Engineer: The target is the protein annotated Recombination, from unclassified Caudoviricetes, possibly just one domain of it: MKADDPRRYPTYDDATLKRVIDELNGRIVQLQKAKQRAKLPQMQSELHAMRMEYKRREGAAKRAKYNGQHTTNPNEAG

The starting binder is an antibody Fv, numbered sequentially along each chain: VH: DVQLQESGPSLVKPSQTLSLTCSVTGDSITSGQWSWIRKFPGNRLEYMGFVSSSGKTYYNPSLKSRISITRDTSKNQYYLDLNSVTTEDTATYYCANLNLGYWGQGTLVTVSA VL: DIVLTQSPATLSVTPGNSVSLSCRASQSVSFFLHWYQQKSHESPRLLIKYDSTRESGIPSRFSGSGSGTDFTLSINSVETEDFGMYFCQQLYSAPYTFGGGTKLEIK

Modelled complex:
Amino acid sequence: MKADDPRRYPTYDDATLKRVIDELNGRIVQLQKAKQRAKLPQMQSELHAMRMEYKRREGAAKRAKYNGQHTTNPNEAG
Amino acid sequence: DVQLQESGPSLVKPSQTLSLTCSVTGDSITSGQWSWIRKFPGNRLEYMGFVSSSGKTYYNPSLKSRISITRDTSKNQYYLDLNSVTTEDTATYYCANLNLGYWGQGTLVTVSA
Amino acid sequence: DIVLTQSPATLSVTPGNSVSLSCRASQSVSFFLHWYQQKSHESPRLLIKYDSTRESGIPSRFSGSGSGTDFTLSINSVETEDFGMYFCQQLYSAPYTFGGGTKLEIK
Repeated sequence: MKADDPRRYPTYDDATLKRVIDELNGRIVQLQKAKQRAKLPQMQSELHAMRMEYKRREGAAKRAKYNGQHTTNPNEAG
Repeated sequence: DVQLQESGPSLVKPSQTLSLTCSVTGDSITSGQWSWIRKFPGNRLEYMGFVSSSGKTYYNPSLKSRISITRDTSKNQYYLDLNSVTTEDTATYYCANLNLGYWGQGTLVTVSA
Repeated sequence: DIVLTQSPATLSVTPGNSVSLSCRASQSVSFFLHWYQQKSHESPRLLIKYDSTRESGIPSRFSGSGSGTDFTLSINSVETEDFGMYFCQQLYSAPYTFGGGTKLEIK
């Protein structure tokens, strides 16, 4: 499976994705403190991909909320 | 804290639909992903699928057209329906939240004429 | 599907000794590998998540290591309550498959 396979990230809901991101970040900090660098490049790459996916979801949610707030045009109702 | 409890019939006849309920207490089923897993005789575990916090579903392709996972957020329950069962579907069925590490106690469902 | 192969199938140990349980994946699962303990007539108990992160309340004698395709659960100074089945599970790509298990039993 490639790192950007959509089945990996779309099957995590928003809450799960956020939690996994937070846990991976904490794990990376632990590895850095322990100077265990062999795993870091792969973990940092995965974390980056997950953060980008989470940002895409946040952007979509903001656009949906904005569109819902503007579904009624006062000028058209007049 | 979080508890999951499976319920449903322990005996189902071949060709019928196996229907199970997972009752969740201590957390809302809209706050995460909620899975069904089964364990066959001989200790083989099979991941069946989930319902997400938004109500979207994933089904293992091995169960494809036979499986349905639904939920009722007002009862804080989610459900498994497995259609057209055979004796090979005899297993202990678990509901679980994998990220929280919580599993129900499991319910043995026997498929027998 | 990603196949997880656990070995050995059965591991006999005298309490106080240390053991290692193997889980090998048919393709890379990165670090998305969990370990569970399951005793007779109980549900699985999550021990280790994401390769090496010990779940809250799990004794420090349990540790996980590995990456990619080759993973190890280590138990230092096995205690009598540790006997039972151990499963690995990958959460890299759905379906989130399990290994066949290792039975840890008293020697």

Where does it sit?

Analyst: It covers a target loop around T11, Y12 and D13, and a helical surface where L24, M43 and M50 lie among charged residues. Structures and outcomes here are all computed, with no experiment behind them. Each trial is compared with the reference, the best design so far. Binder residues are marked VH or VL; the rest are the target's.

Engineer: VH Q33, in CDR-H1, hydrogen-bonds to the backbone of T11 and D13 and rests against Y12. What does Q33W do?

Analyst: The predicted effect is negative, and the complex cannot be placed reliably. Tryptophan is probably too bulky and cannot reproduce the amide's hydrogen bonds.

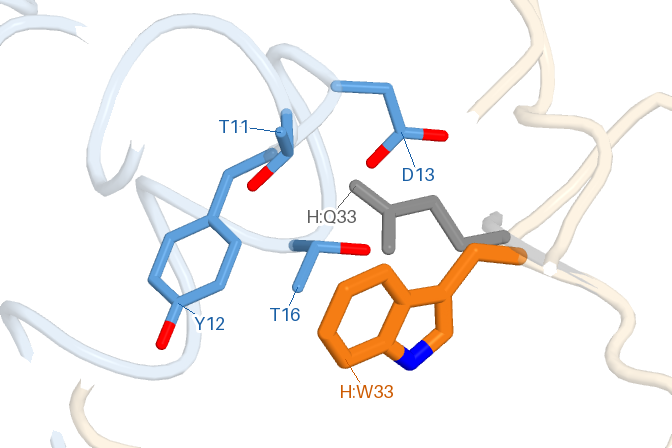
VH Q33W beside T11, Y12, D13 and T16, with the old side chain gray, the new one orange and target residues blue. The close-ups each come from a single predicted structure, whose polar contacts are dashed; the discussion ignores those that don't recur across predictions.

Engineer: VL T53, in CDR-L2, only grazes R27. How does T53Y fare?

Analyst: It is neutral in the predictions. The ring lies against R27 and VL Y50 gains a hydrogen bond to E23, apparently too little to matter.

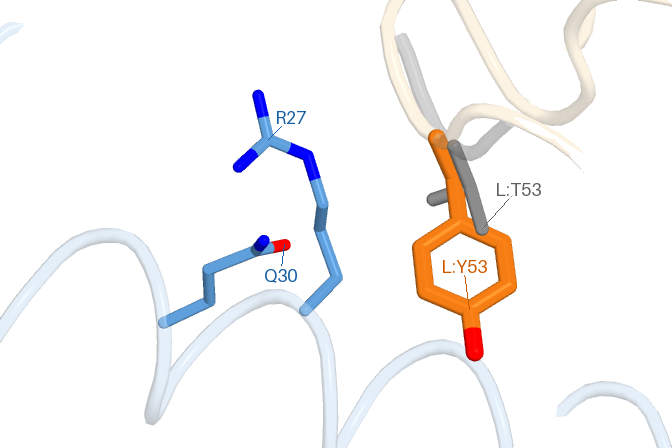
VL T53Y with R27 and Q30.

Engineer: And VL T53F, from that same grazing threonine?

Analyst: The predicted effect is positive, making this the reference. Phenylalanine reaches L31 and M43 as well as R27, although VL S52 loses its hydrogen bond to R27. Lacking tyrosine's hydroxyl, it probably settles more readily on that nonpolar patch.

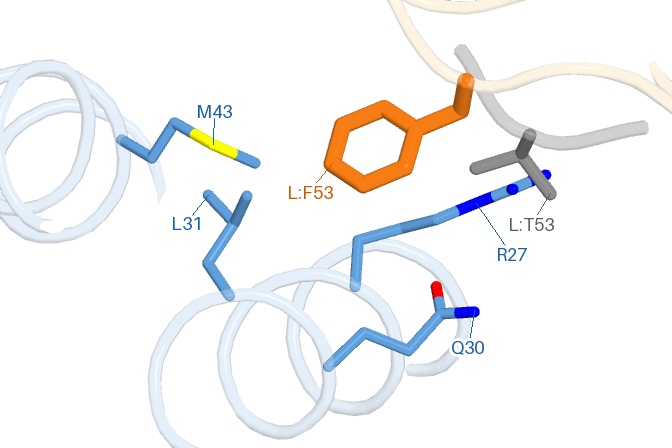
VL T53F with R27, Q30, L31 and M43.

Engineer: Take VH S31D, N99T and L100I together. S31 makes a backbone hydrogen bond to R19. In CDR-H3, N99 skims T16, V20 and E23, and L100 leans on R19.

Analyst: The net predicted effect is neutral. VH D31 forms a salt bridge with R19 and VH T99 packs against it, but VH I100 has no lasting contact. Gains and losses may cancel.

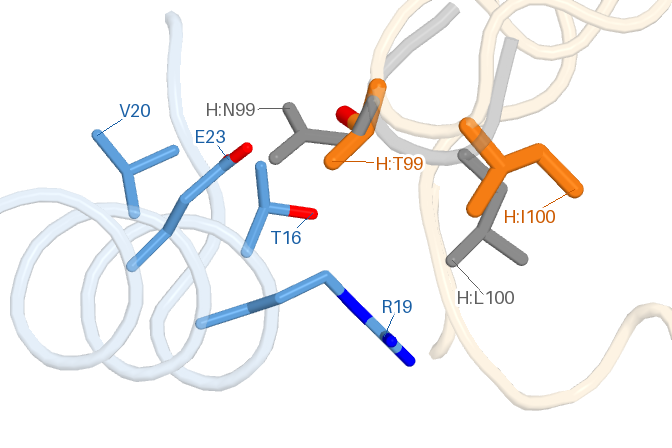
VH N99T and L100I with T16, R19, V20 and E23.

Engineer: What about VH Q33E and F50Y with VL F31K? Q33 holds the loop backbone, F50 touches T11, and F31 covers L24, Q42, M43 and E46.

Analyst: The predicted effect is strongly negative, with no dependable binding geometry. Glutamate would lose a hydrogen-bond donor and approach acidic D13, while lysine would put charge on nonpolar surface. Either could be responsible.

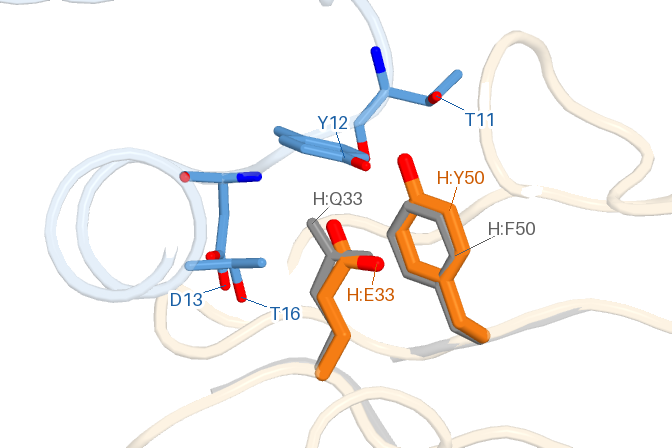
VH Q33E and F50Y, overlaid on the reference pose, with T11, Y12, D13 and T16.

Engineer: Consider VH N99L and L100Y with VL D51E. N99 hardly meets the helix, L100 contacts R19, and D51 pairs with K39.

Analyst: This set has a positive predicted effect and becomes the reference. VH L99 lies against R19 and V20, VH Y100 both packs on R19 and hydrogen-bonds to it, and VL E51 keeps the salt bridge. Fuller coverage of R19 is a plausible reason, though no change is isolated.

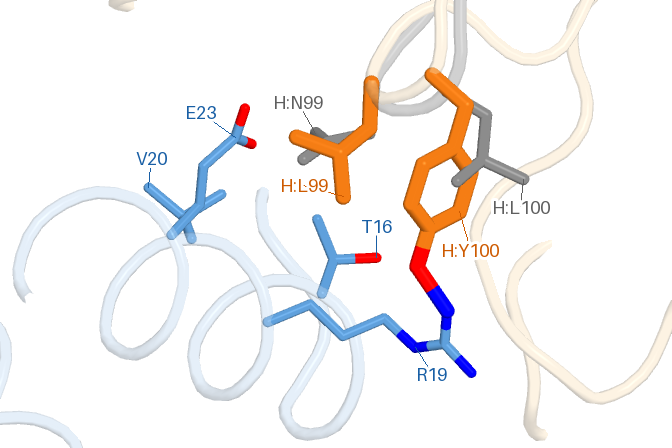
VH N99L and L100Y with T16, R19, V20 and E23.

Engineer: Now VH L99R and Y100F with VL S52N. L99 covers R19 and V20, Y100 bonds to R19, and S52 has no consistent partner.

Analyst: Here the predicted effect is sharply negative. VH R99 shifts to Y12 and T16, VH F100 keeps the packing without the hydrogen bond, and VL N52 merely brushes K39. Positive charge near R19 and lost cover over V20 may both hurt.

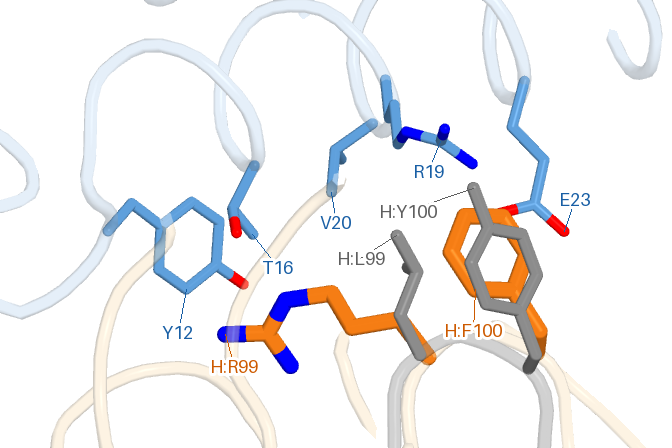
VH L99R and Y100F with Y12, T16, R19, V20 and E23.

Engineer: What follows from VL F32Q, K49Y and F53A? F32 contacts L24, E46 and M50. Framework K49 pairs with E23 but is close to R27, and F53 covers R27, L31 and M43.

Analyst: A large negative predicted effect, and no trustworthy pose. Removing two rings and a salt bridge together probably strips too much from the helical surface.

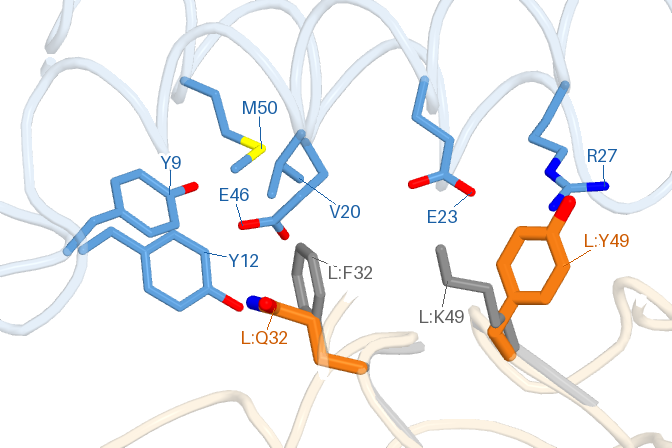
VL F32Q and K49Y, overlaid on the reference pose, with Y9, Y12, V20, E23, R27, E46 and M50.

Engineer: VL S93, in CDR-L3, just brushes T11. What does S93D bring?

Analyst: A positive predicted effect, so it joins the reference. The aspartate itself scarcely touches P10 and T11, so its own contacts don't explain this. Elsewhere, VH Q33 regains T11 and Y12 and VL Y50 regains V20, while hydrogen bonds to T16 and R19 disappear. The binder may sit slightly differently.

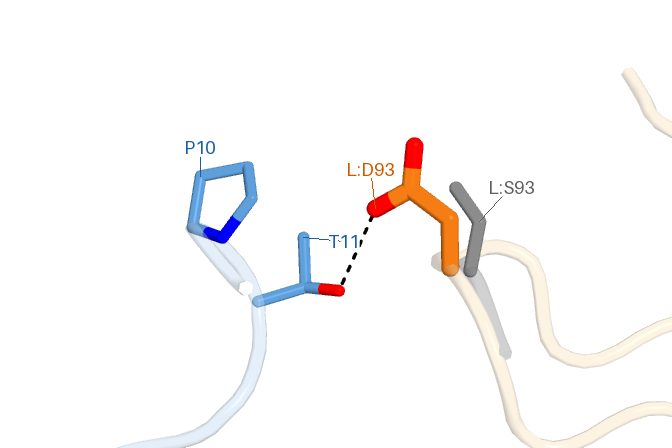
VL S93D with P10 and T11.

Engineer: VL Y96 hydrogen-bonds to T11's side chain and backbone and lies against Y12. How about Y96E?

Analyst: In the predictions, the effect is negative. Glutamate still bonds to T11 but loses the backbone bond and Y12, and VL A94 stops packing on T11. The ring likely helps seat the loop.

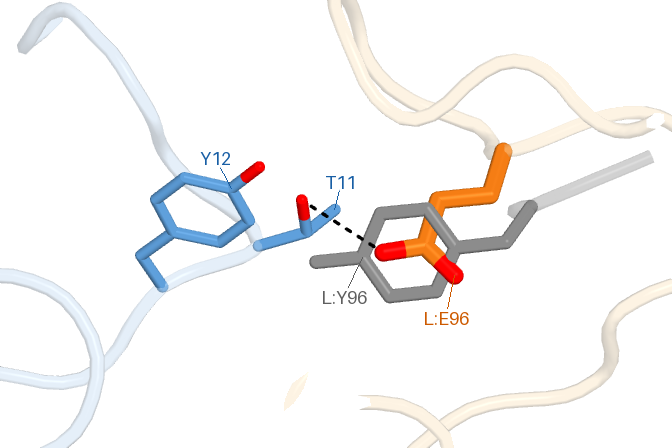
VL Y96E with T11 and Y12.

Engineer: VH S52, in CDR-H2, rests against D13. Does S52T matter?

Analyst: Its predicted effect is neutral. Threonine keeps that contact, while neighboring VH S53 loses its hydrogen bonds to D13, at no evident overall cost.

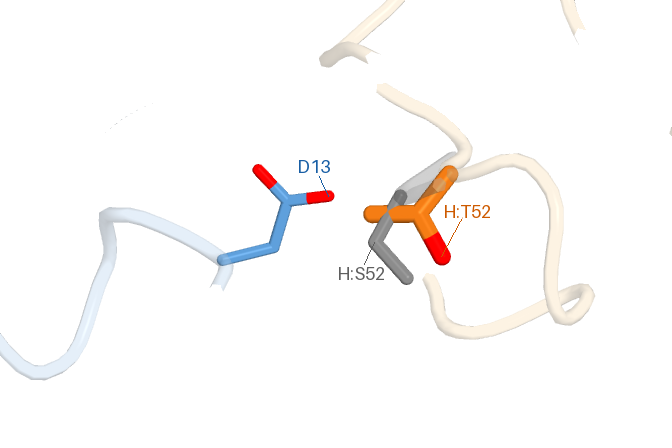
VH S52T with D13.

Engineer: VL F53 spans R27, L31 and M43. What happens with F53D?

Analyst: The predicted effect is heavily negative. Aspartate touches only R27, and the salt bridge from VL E55 to R27 disappears. Despite the nearby arginine, this position appears to need nonpolar coverage more than an opposite charge.

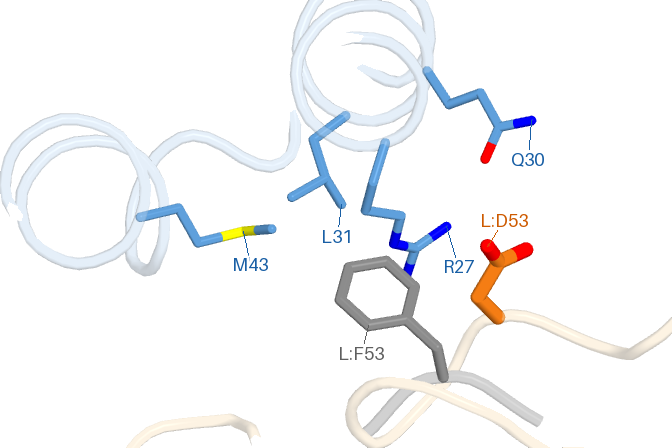
VL F53D with R27, Q30, L31 and M43.

Engineer: Suppose VH S53R comes with VL F31V and E51A. S53 hydrogen-bonds to D13, F31 covers L24, Q42, M43 and E46, and E51 pairs with K39.

Analyst: That combination has a strongly negative predicted effect, leaving the pose uncertain. Arginine may crowd D13, valine has less reach, and alanine cannot form the salt bridge. Their shares can't be separated.

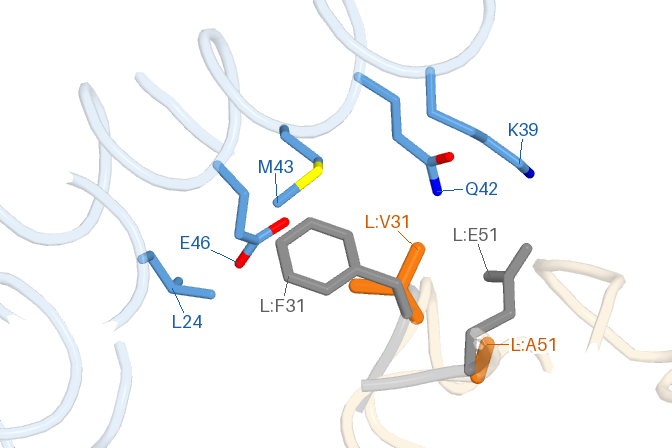
VL F31V and E51A, overlaid on the reference pose, with L24, K39, Q42, M43 and E46.

Engineer: And VH L99K with VL F32L and Y50F? L99 contacts R19 and V20, and F32 contacts E46 and M50. Y50 lies along V20, E23 and L24, hydrogen-bonding to E23.

Analyst: The predicted effect is negative by a wide margin. VH K99 puts like charge beside R19, and VH Y100 loses its packing there. VL L32 keeps both contacts, but VL F50 retains only V20. Repulsion and the missing hydroxyl are plausible causes.

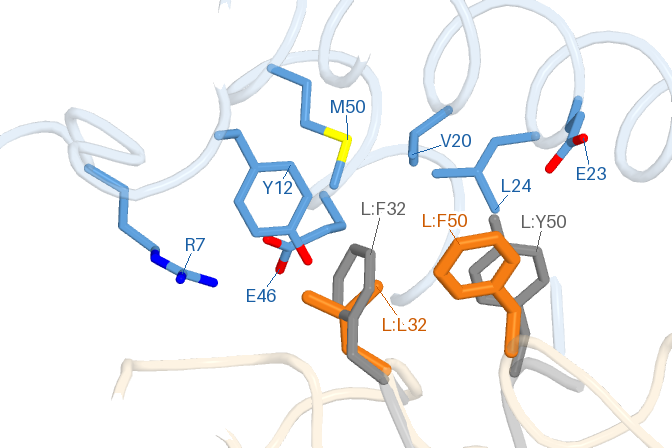
VL Y50F and F32L with R7, Y12, V20, E23, L24, E46 and M50.

Engineer: Then VH Y58D and L99W with VL Y96N. Y58 touches T11, L99 covers R19 and V20, and Y96 holds T11 and Y12.

Analyst: Together their predicted effect is negative. VH W99 reaches Y12, T16 and V20, but neither VH D58 nor VL N96 keeps a stable contact. Losing two tyrosines around T11 probably outweighs anything tryptophan adds.

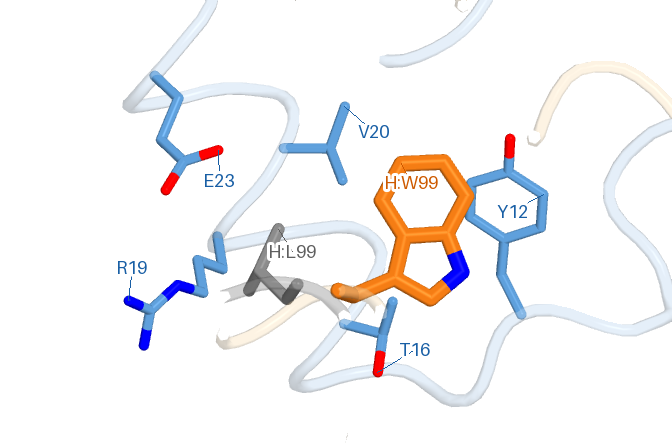
VH L99W with Y12, T16, R19, V20 and E23.

Engineer: What of VL F31L, L91Y and Y92L? F31 covers L24, Q42, M43 and E46, L91 makes a backbone hydrogen bond to Y12, and Y92 barely reaches E46.

Analyst: The predicted effect is positive, and all three enter the reference. VL L31 keeps every partner except Q42. VL Y91 preserves the backbone bond and adds packing on Y12, while VL L92 finds R7 and Y9. A broader hold on the loop may explain the joint gain.

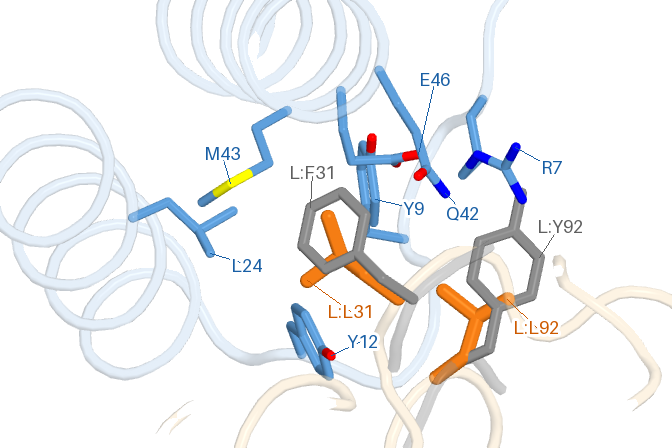
VL F31L and Y92L with R7, Y9, Y12, L24, Q42, M43 and E46.

Engineer: Take VH S52T with VL F32T and Y91W. S52 touches D13, F32 now spans V20, L24, E46 and M50, and Y91 holds Y12.

Analyst: The outcome is a negative predicted effect. VH T52 keeps D13 and VL W91 adds V20, but VL T32 only skims Y12 and M50. Since VH S52T alone is neutral on an earlier reference, suspicion falls on the VL changes, especially the lost ring.

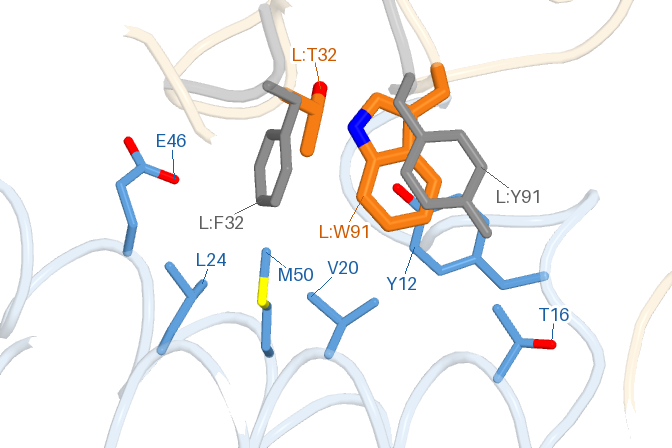
VL Y91W and F32T with Y12, T16, V20, L24, E46 and M50.

Engineer: VL L31 sits against L24, M43 and E46. What does L31I do?

Analyst: The predictions show a neutral effect. Isoleucine trades M43 for Q42, and VL F32 trades L24 for Y9. Similar size and hydrophobicity probably make the two interchangeable.

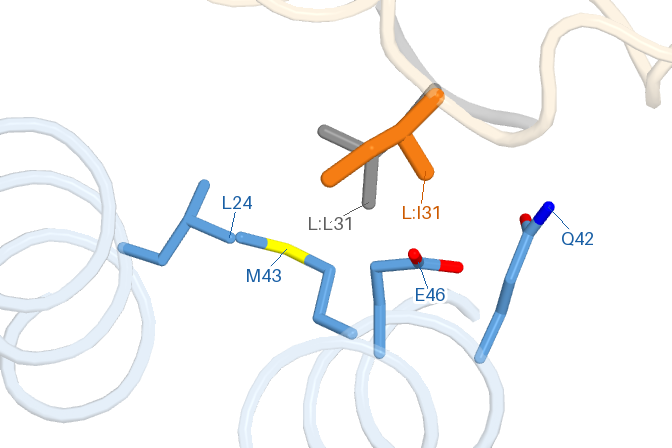
VL L31I with L24, Q42, M43 and E46.

Engineer: Which design is best overall?

Analyst: The one carrying VH N99L and L100Y with VL F31L, D51E, T53F, L91Y, Y92L and S93D. Its predicted interface is confident and far better than the starting one: VH: DVQLQESGPSLVKPSQTLSLTCSVTGDSITSGQWSWIRKFPGNRLEYMGFVSSSGKTYYNPSLKSRISITRDTSKNQYYLDLNSVTTEDTATYYCANLLYGYWGQGTLVTVSA VL: DIVLTQSPATLSVTPGNSVSLSCRASQSVSLFLHWYQQKSHESPRLLIKYESFRESGIPSRFSGSGSGTDFTLSINSVETEDFGMYFCQQYLDAPYTFGGGTKLEIK

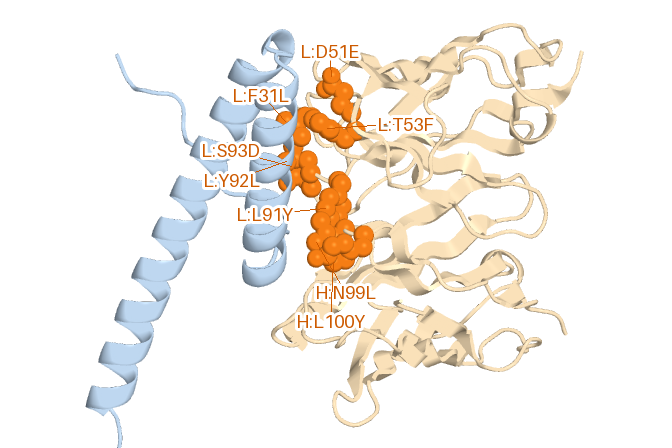
The whole final complex, with the target pale blue, the binder pale orange and side chains that differ from the start as orange spheres.

Engineer: So what does this target want from a binder?

Analyst: Along the loop, the predictions favor glutamine at VH 33 for backbone hydrogen bonds, tyrosine at VL 96 for T11 and Y12, and aspartate at VL 93, for unclear reasons.

On the helices, they favor nonpolar cover: phenylalanine at VL 53 over L31 and M43, and leucine or isoleucine at VL 31 against L24. Support for phenylalanine at VL 32, tyrosine and leucine at VL 91 and 92, and leucine and tyrosine at VH 99 and 100 beside R19 comes only from combined changes. Around these, the best model pairs VL K49 and Y50 with E23, VL E51 with K39, and VL E55 with R27.

The predictions argue against tryptophan at VH 33 and an acid at VL 53 or 96. Less certainly, they disfavor positive charge at VH 99 and a polar residue at VL 32.